The starting design was a nanobody modelled against a plasmid stabilization system protein from Pirellulaceae, with all three CDR loops resting on a largely helical surface.

Target sequence: MSRYLLSHSANANLDEIAGDASNAVAILEALHNTFQVLANHPGVGTLREDLLPGIRVFSPPRPANNYVIFFYPISGGIEVAAVIHGSRDWISMFTDGFRPKKS

Starting nanobody: QVQLVESGGGLVQAGGSLRLSCAASGNISRLYYMGWYRQTPGSQRELVATIALVRGRPAGNTNYVDSVKGRFTISGDNAKNTVYLQMSSLKPEDTAVYYCNLKQLDFSLPEWINYWGQGTQVTVSS

Backbone model:
């Protein structure tokens, strides 16, 4: 069975969602379900080599649809590199030293 | 890995009140549900009430079985990882063993995991 792993950055992102989002229960459950889908089908994410080598992105369904998932395919599933609210300037985050890493 | 400590059961007259408490400790996830189930001899364990918690805070998302709506209230205490069941207008039909439950999503496995308390007897005399 394919599995997902959370990077340190992704875990911190989930903790921020848990602390800040008004509907955190529903968002976190939706993210978990989406991570499982991506672990089973890593190719459905969009390759964004312009951001980082090999990184893929995916927009989860409601109620997590305002977040963007950044991940890498790995043997046996995926590694989630970051989960970032779509309203943030995540392009500048990559240039400001935030660098999700391929495991 | 998760321990549940229940308290507050006992004997009470019909129309009376009791407050059950369940304190959780151990490796608790950022997302979990706590609640109460009850069971009488010869019957299956019945959901009574649940509440969702995020990082120990009550997140709402309460759910009650129809027979206790308006009489029982589930709540949580952020500082103590504790949930309470305030039982009011008690009826003899509420007599049962009440079990605390914690159901969490362990993001490191990942999977849903259930934990149960030992149960506490509630007896409502007519």

Residues are numbered sequentially along each chain, without an antibody scheme. In CDR1, Arg30 lay across target Leu14 and Leu28, hydrogen-bonding to Asn11 and forming a salt bridge with Asp15. Binder Leu31 and Tyr33 met the helix bearing target Val25 and Glu29. CDR2 covered target Ala18, Ala24 and Val25, while CDR3 set Phe107 among target Tyr4, Leu6, Leu14 and His32.

All structures and outcomes were computed, and none was tested experimentally. Each candidate was built from and compared with the best design so far, called the template.

## Candidate 1

Leu31Ile/Val54Tyr/Pro110Ser was predicted to be strongly deleterious. Binder Leu31 had packed against target Val25, Leu28 and Glu29, Val54 against target Ala18, Ala24 and Val25, and Pro110 against target Tyr4. The mutant had no reliable pose, though a branch nearer the backbone at 31 or a bulky ring at 54 may have fitted poorly against the helices.

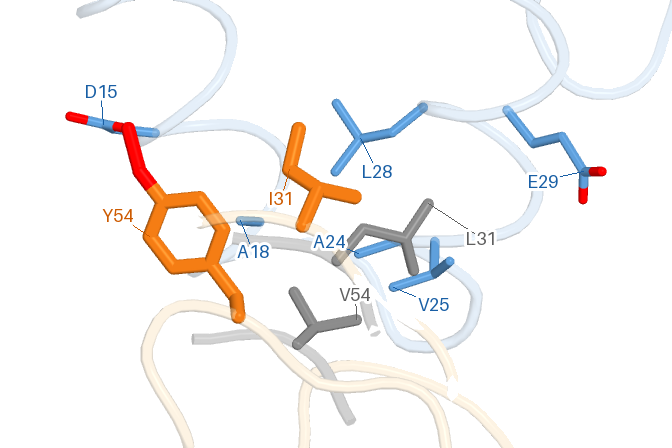
Val54Tyr and Leu31Ile (old side chains gray, new orange) near target Ala18, Val25 and Leu28 (blue). In every panel, a dashed line is a polar contact in that particular model; the text goes by what most predictions agree on, which may be fewer bonds.

## Candidate 2

With Gln104Glu/Ser108Asp/Pro110Glu, predicted binding was much weaker. Of these CDR3 residues, only Pro110 had made steady contact, with target Tyr4. Three added carboxylates may have disturbed the loop, but the mutant's placement was too uncertain to tell.

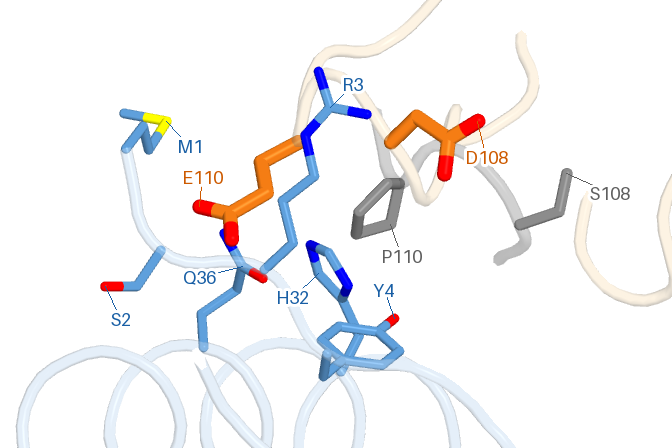
Pro110Glu and Ser108Asp overlaid on the template pose, near target Arg3 and Tyr4.

## Candidate 3

The modelled interface deteriorated sharply with Arg55Asn/Leu105Phe/Phe107Leu. Binder Arg55 had hydrogen-bonded to the backbone of target Asp15, and Leu105 had leaned on target His32. No dependable pose emerged; leucine at 107 plausibly underfilled the hydrophobic site that the phenyl ring had occupied.

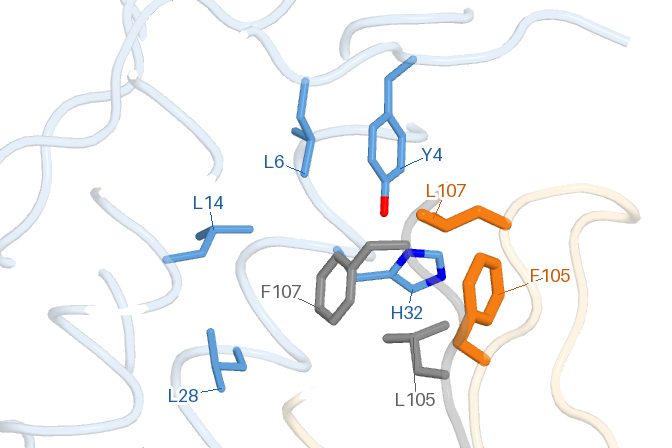
Phe107Leu and Leu105Phe overlaid on the template pose, near target Tyr4, Leu6 and His32.

## Candidate 4

Arg30Ser/Leu31Lys/Leu105Asn greatly weakened predicted binding, leaving the pose unresolved. Serine is probably too short to replace the salt bridge to target Asp15, and polar side chains succeeded the leucines that had covered target Val25, Leu28 and His32.

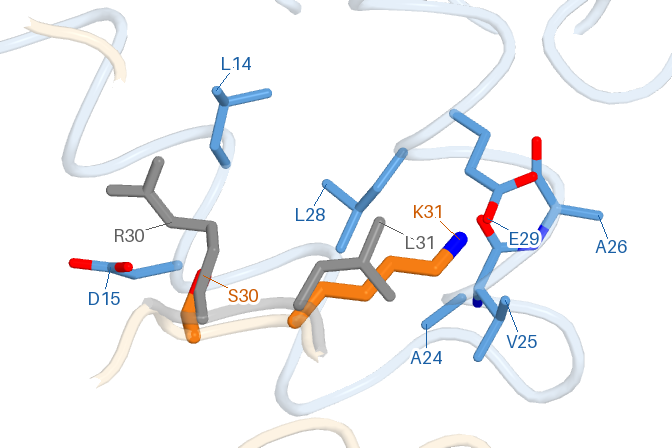
Leu31Lys and Arg30Ser overlaid on the template pose, near target Asp15, Val25 and Leu28.

## Candidate 5

Leu31Val/Leu105Val was predicted to be highly deleterious, and the nanobody could not be placed reliably. Both positions stayed hydrophobic, suggesting that leucine's reach or shape mattered against target Val25 and Leu28, against target His32, or at both sites.

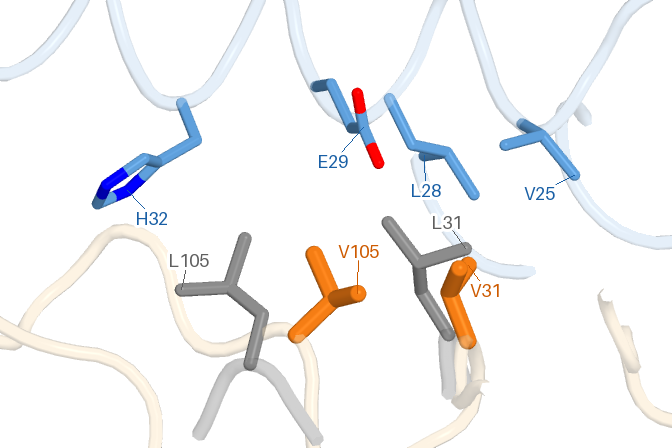
Leu31Val and Leu105Val overlaid on the template pose, near target Val25, Leu28 and His32.

## Candidate 6

Predicted binding was far weaker for Tyr33Leu/Arg55Thr/Phe107Gln. Binder Tyr33 and Arg55 had hydrogen-bonded to target Glu29 and Asp15, respectively. The new contacts were uncertain, but leucine lacks tyrosine's hydroxyl, and a polar glutamine at 107 seemed ill suited to target Leu6 and Leu14.

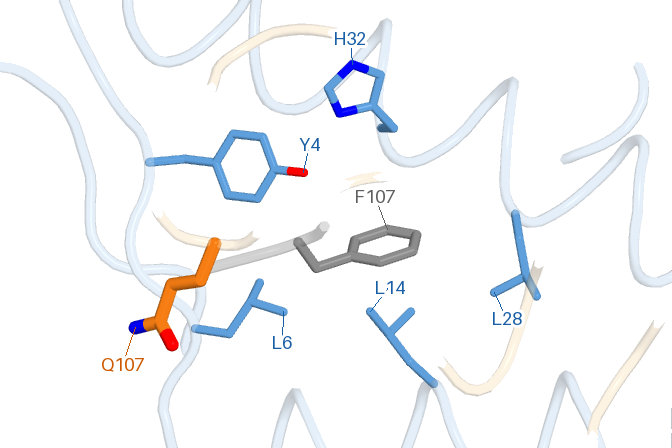
Phe107Gln overlaid on the template pose, near target Tyr4, Leu6 and Leu14.

## Candidate 7

Arg30Pro/Leu109Ile/Pro110His made the modelled interface deteriorate severely, with no settled pose. Proline cannot reproduce arginine's bonds to target Asn11 and Asp15, which may account for part of the loss. The CDR3 mutations also altered Leu109, whose backbone had bonded to target Arg3, and the proline resting on target Tyr4.

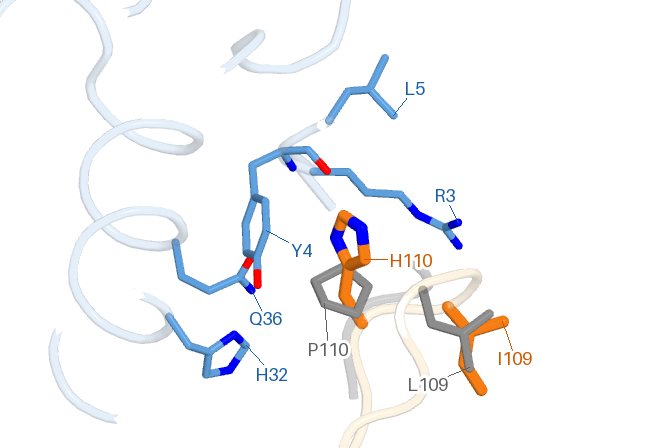
Pro110His and Leu109Ile overlaid on the template pose, near target Arg3 and Tyr4.

## Candidate 8

Arg30Thr/Val54Trp/Arg57Tyr was predicted to be very deleterious and gave no trustworthy pose. Binder Arg57 had made no steady contact, so the likelier causes were removing the charge paired with target Asp15 and crowding an indole against target Ala18 and Val25.

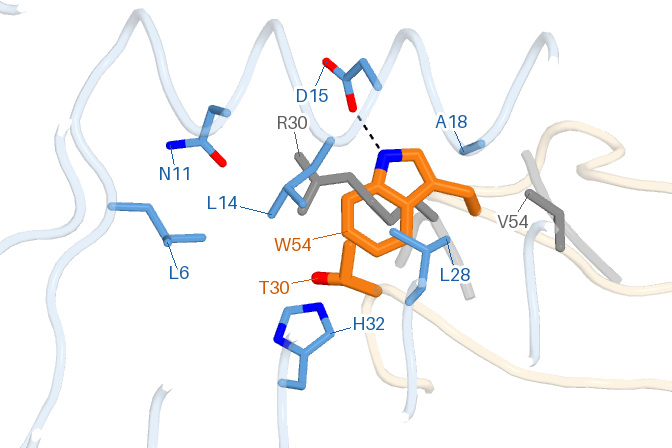
Val54Trp and Arg30Thr with target Asn11, Asp15 and Ala18.

## Candidate 9

Ala52Gly/Arg55Gly/Arg57Lys weakened predicted binding, though less drastically. Binder Ala52 had packed against target Val25, and Arg55 against target Ala18. Two glycines removed those side chains and perhaps loosened CDR2, but the resulting pose was uncertain.

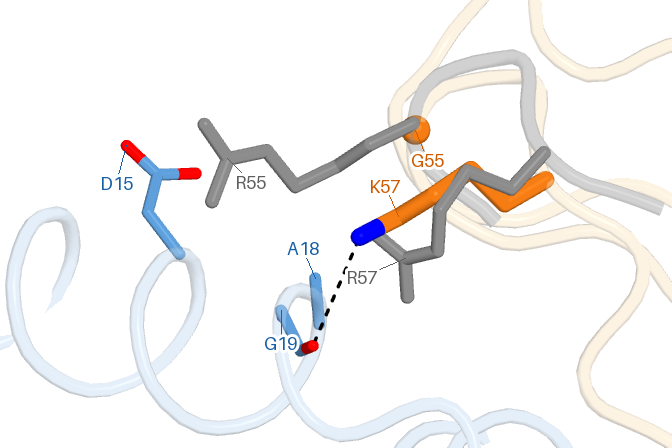
Arg55Gly and Arg57Lys with target Asp15, Ala18 and Gly19.

## Candidate 10

With Leu105Pro/Phe107Arg/Pro110Leu, the modelled interface deteriorated greatly. The original residues had together covered target Tyr4, Leu6, Leu14 and His32, and no clear arrangement replaced theirs. A charge in the hydrophobic site was probably costly, and proline at 105 may have distorted CDR3.

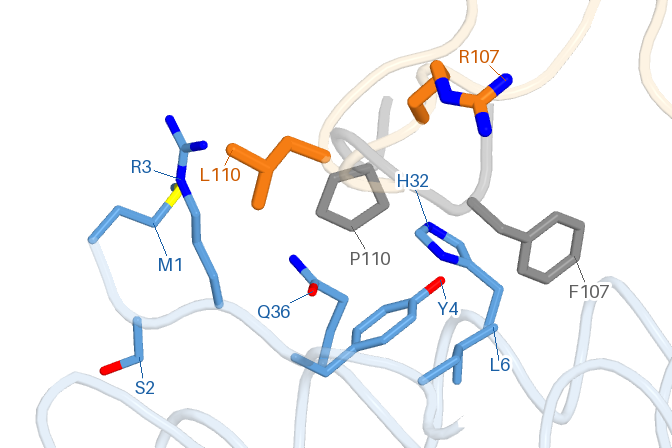
Phe107Arg and Pro110Leu overlaid on the template pose, near target Tyr4, Leu6 and His32.

## Candidate 11

Arg55Met/Ser108Tyr/Pro110Ser was predicted to be beneficial and became the template. Binder Ser110 kept proline's packing against target Tyr4, added a hydrogen bond to that residue's backbone, and bonded through its own backbone to target Gln36. Binder Met55 packed against target Asp15 and Ala18 without arginine's hydrogen bond, and Tyr108 only grazed target Tyr4. The new bonds may have outweighed the losses, which included the bond from Leu109 to target Arg3. Pro110Ser had also appeared in candidate 1, pointing to the other two mutations for that result.

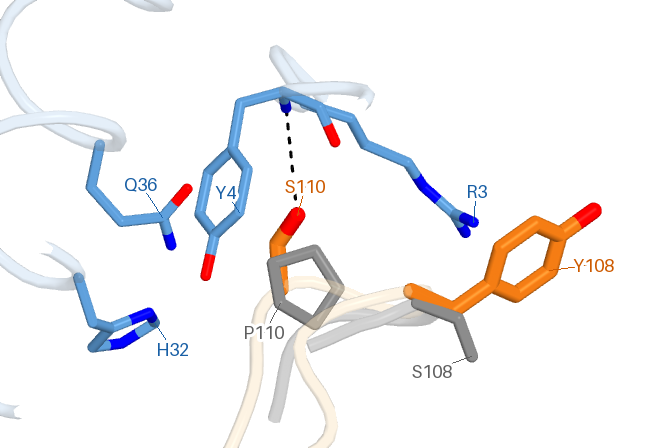
Pro110Ser and Ser108Tyr with target Arg3, Tyr4 and Gln36.

## Candidate 12

Leu31Arg/Arg57Pro/Leu109Asp left predicted binding much weaker and the pose undetermined. Binder Arg57 and Leu109 had only brushed the target, whereas Leu31 had lain against target Val25 and Leu28. A charge on that nonpolar patch was a plausible cause, although proline could also have reshaped CDR2.

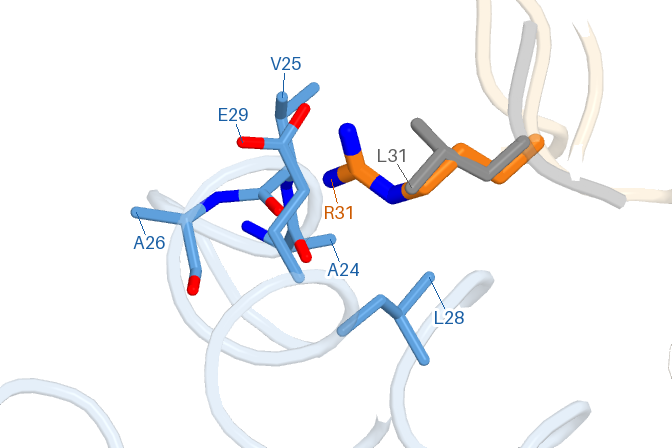
Leu31Arg overlaid on the template pose, near target Val25, Leu28 and Glu29.

## Candidate 13

The modelled interface improved with Leu53Tyr/Met55Leu, and both CDR2 mutations were carried forward. Position 53 made no steady contact before or after. Binder Leu55 retained packing against target Ala18 but not Asp15, and Leu31 lost its packing against target Glu29. These contacts did not explain the gain.

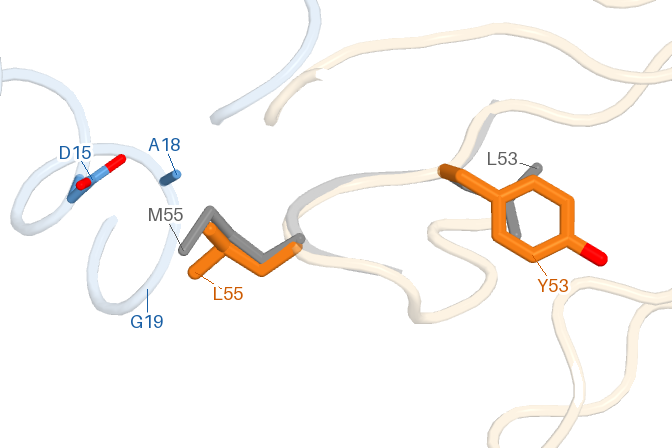
Met55Leu and Leu53Tyr with target Asp15, Ala18 and Gly19.

## Candidate 14

Leu31Ile/Leu55Met/Ala59Asn was predicted to be strongly deleterious, yielding no reliable pose. Methionine at 55 had been tolerated earlier, and Ala59 had scarcely reached target Val25. As in candidate 1, isoleucine at 31 may have fitted badly against target Val25 and Leu28, though it was not tested alone.

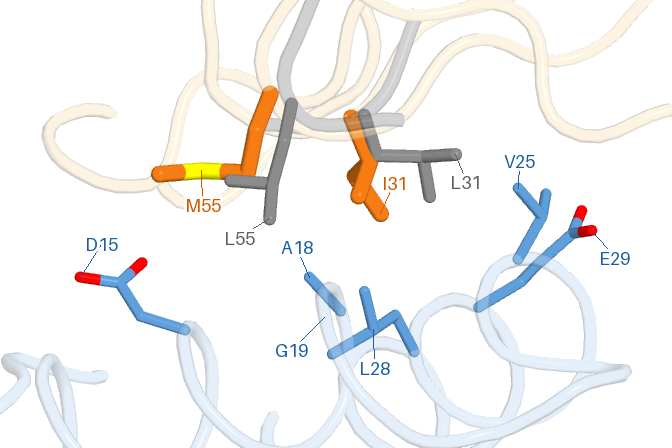
Leu31Ile and Leu55Met with target Ala18, Val25 and Leu28.

## Candidate 15

Predicted binding was stronger with Ser29Gly/Asp106Ser/Glu111Arg, which became the template. Position 29 still lacked steady contact, Ser106 now brushed target Tyr4, and Arg111 touched target His32 as lightly as glutamate had. Elsewhere, binder Phe107 regained packing against target His32 and reached target Phe35, while Val54 lost target Ala24. The benefit may have been indirect, through better seating of the phenyl ring.

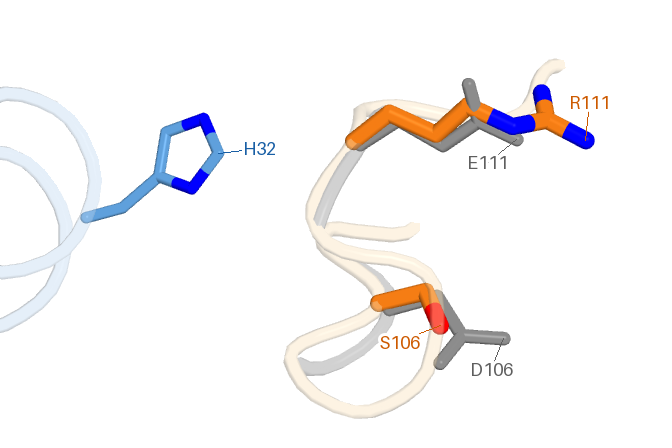
Glu111Arg and Asp106Ser with target His32.

## Candidate 16

Lys103Arg/Gln104Glu/Asn114Asp improved the modelled interface and was retained. None of these CDR3 positions contacted the target steadily in either form, but neighbouring Leu105 gained packing against target Glu29. Altered charge interactions within the loop might have helped to position it.

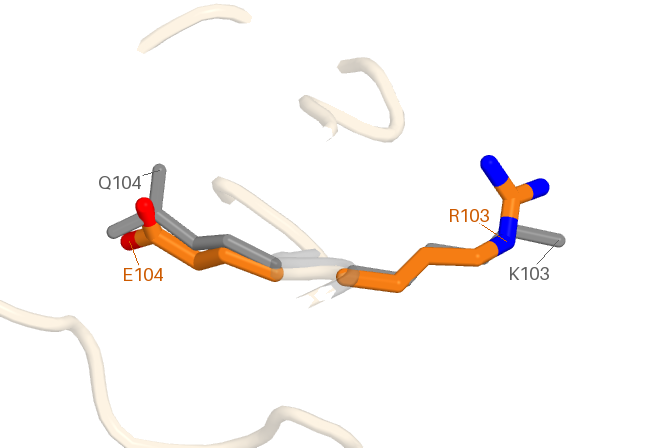
Lys103Arg and Gln104Glu, with no target residue close enough to draw.

## Candidate 17

Gly29Ser/Asp114Asn, which restored two starting residues, was predicted to be deleterious. Neither position held a steady target contact before or after. At least one apparently mattered, perhaps through loop conformation, but the contacts offered no explanation.

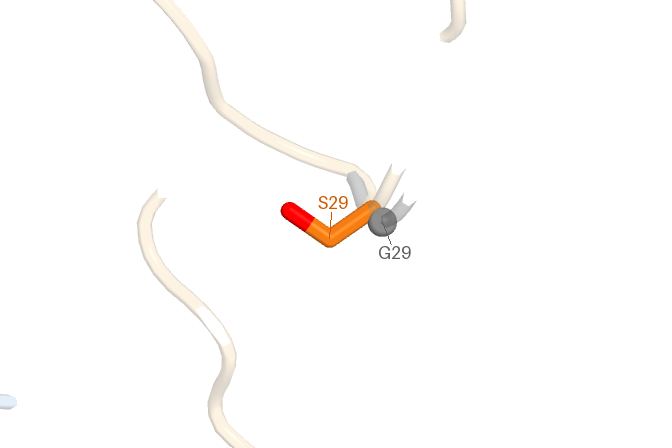
Gly29Ser, with no target residue near enough to show.

## Candidate 18

Val54Leu/Leu105Thr/Phe107Trp made predicted binding far weaker. Binder Phe107 had packed against target Tyr4, Leu6, Leu14, Leu28, His32 and Phe35; tryptophan kept only Leu6, suggesting that it was too large for the site. Binder Thr105 held target His32 but lost Glu29, and position 54 shifted from target Ala18 to Val25. Binder Arg30 also lost target Leu28. New packing by Tyr33 against target Val25 and by Trp112 against target His32 did not compensate.

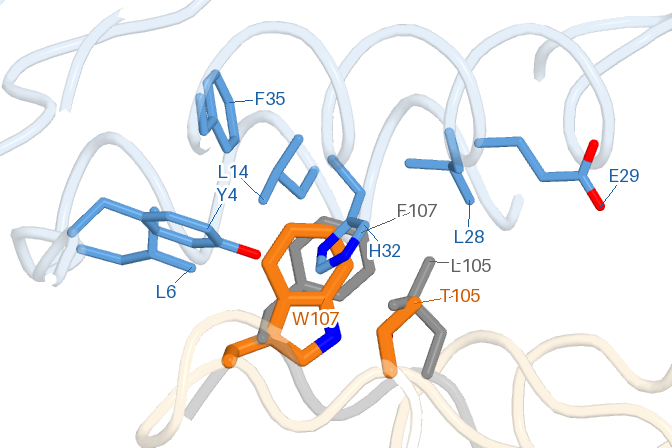
Phe107Trp and Leu105Thr with target Leu6, Glu29, His32 and Phe35.

## The final design and its interface

Candidate 16 was the best overall, with much stronger predicted binding than the starting design. It carried Ser29Gly/Leu53Tyr/Arg55Leu/Lys103Arg/Gln104Glu/Asp106Ser/Ser108Tyr/Pro110Ser/Glu111Arg/Asn114Asp, and its interface was modelled with confidence.

Final nanobody: QVQLVESGGGLVQAGGSLRLSCAASGNIGRLYYMGWYRQTPGSQRELVATIAYVLGRPAGNTNYVDSVKGRFTISGDNAKNTVYLQMSSLKPEDTAVYYCNLRELSFYLSRWIDYWGQGTQVTVSS

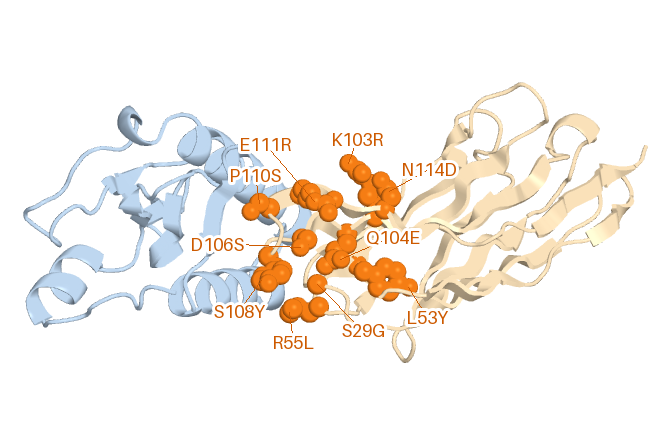
The final complex, with the target pale blue, the binder pale orange and the mutated side chains as orange spheres.

The predictions favored closely fitted hydrophobic side chains bordered by polar bonds. At the centre were phenylalanine at 107, in the site lined by target Tyr4, Leu6, Leu14, Leu28, His32 and Phe35, leucine at 31 against target Val25 and Leu28, and leucine at 105 against target Glu29 and His32. Around them, Arg30 bonded to target Asn11 and Asp15, Tyr33 and Trp112 engaged target Glu29, and Ser110 met target Tyr4 and Gln36. In CDR2, modest aliphatic residues at 52, 54 and 55 suited target Ala18 and Val25.

The predictions disfavored combinations that replaced Arg30, changed the shape or polarity of Leu31, Leu105 or Phe107, enlarged Val54, or put glycines at 52 and 55. Because mutations always came in groups, these individual preferences remain inferences. Every predicted gain left the central residues intact and changed the positions around them.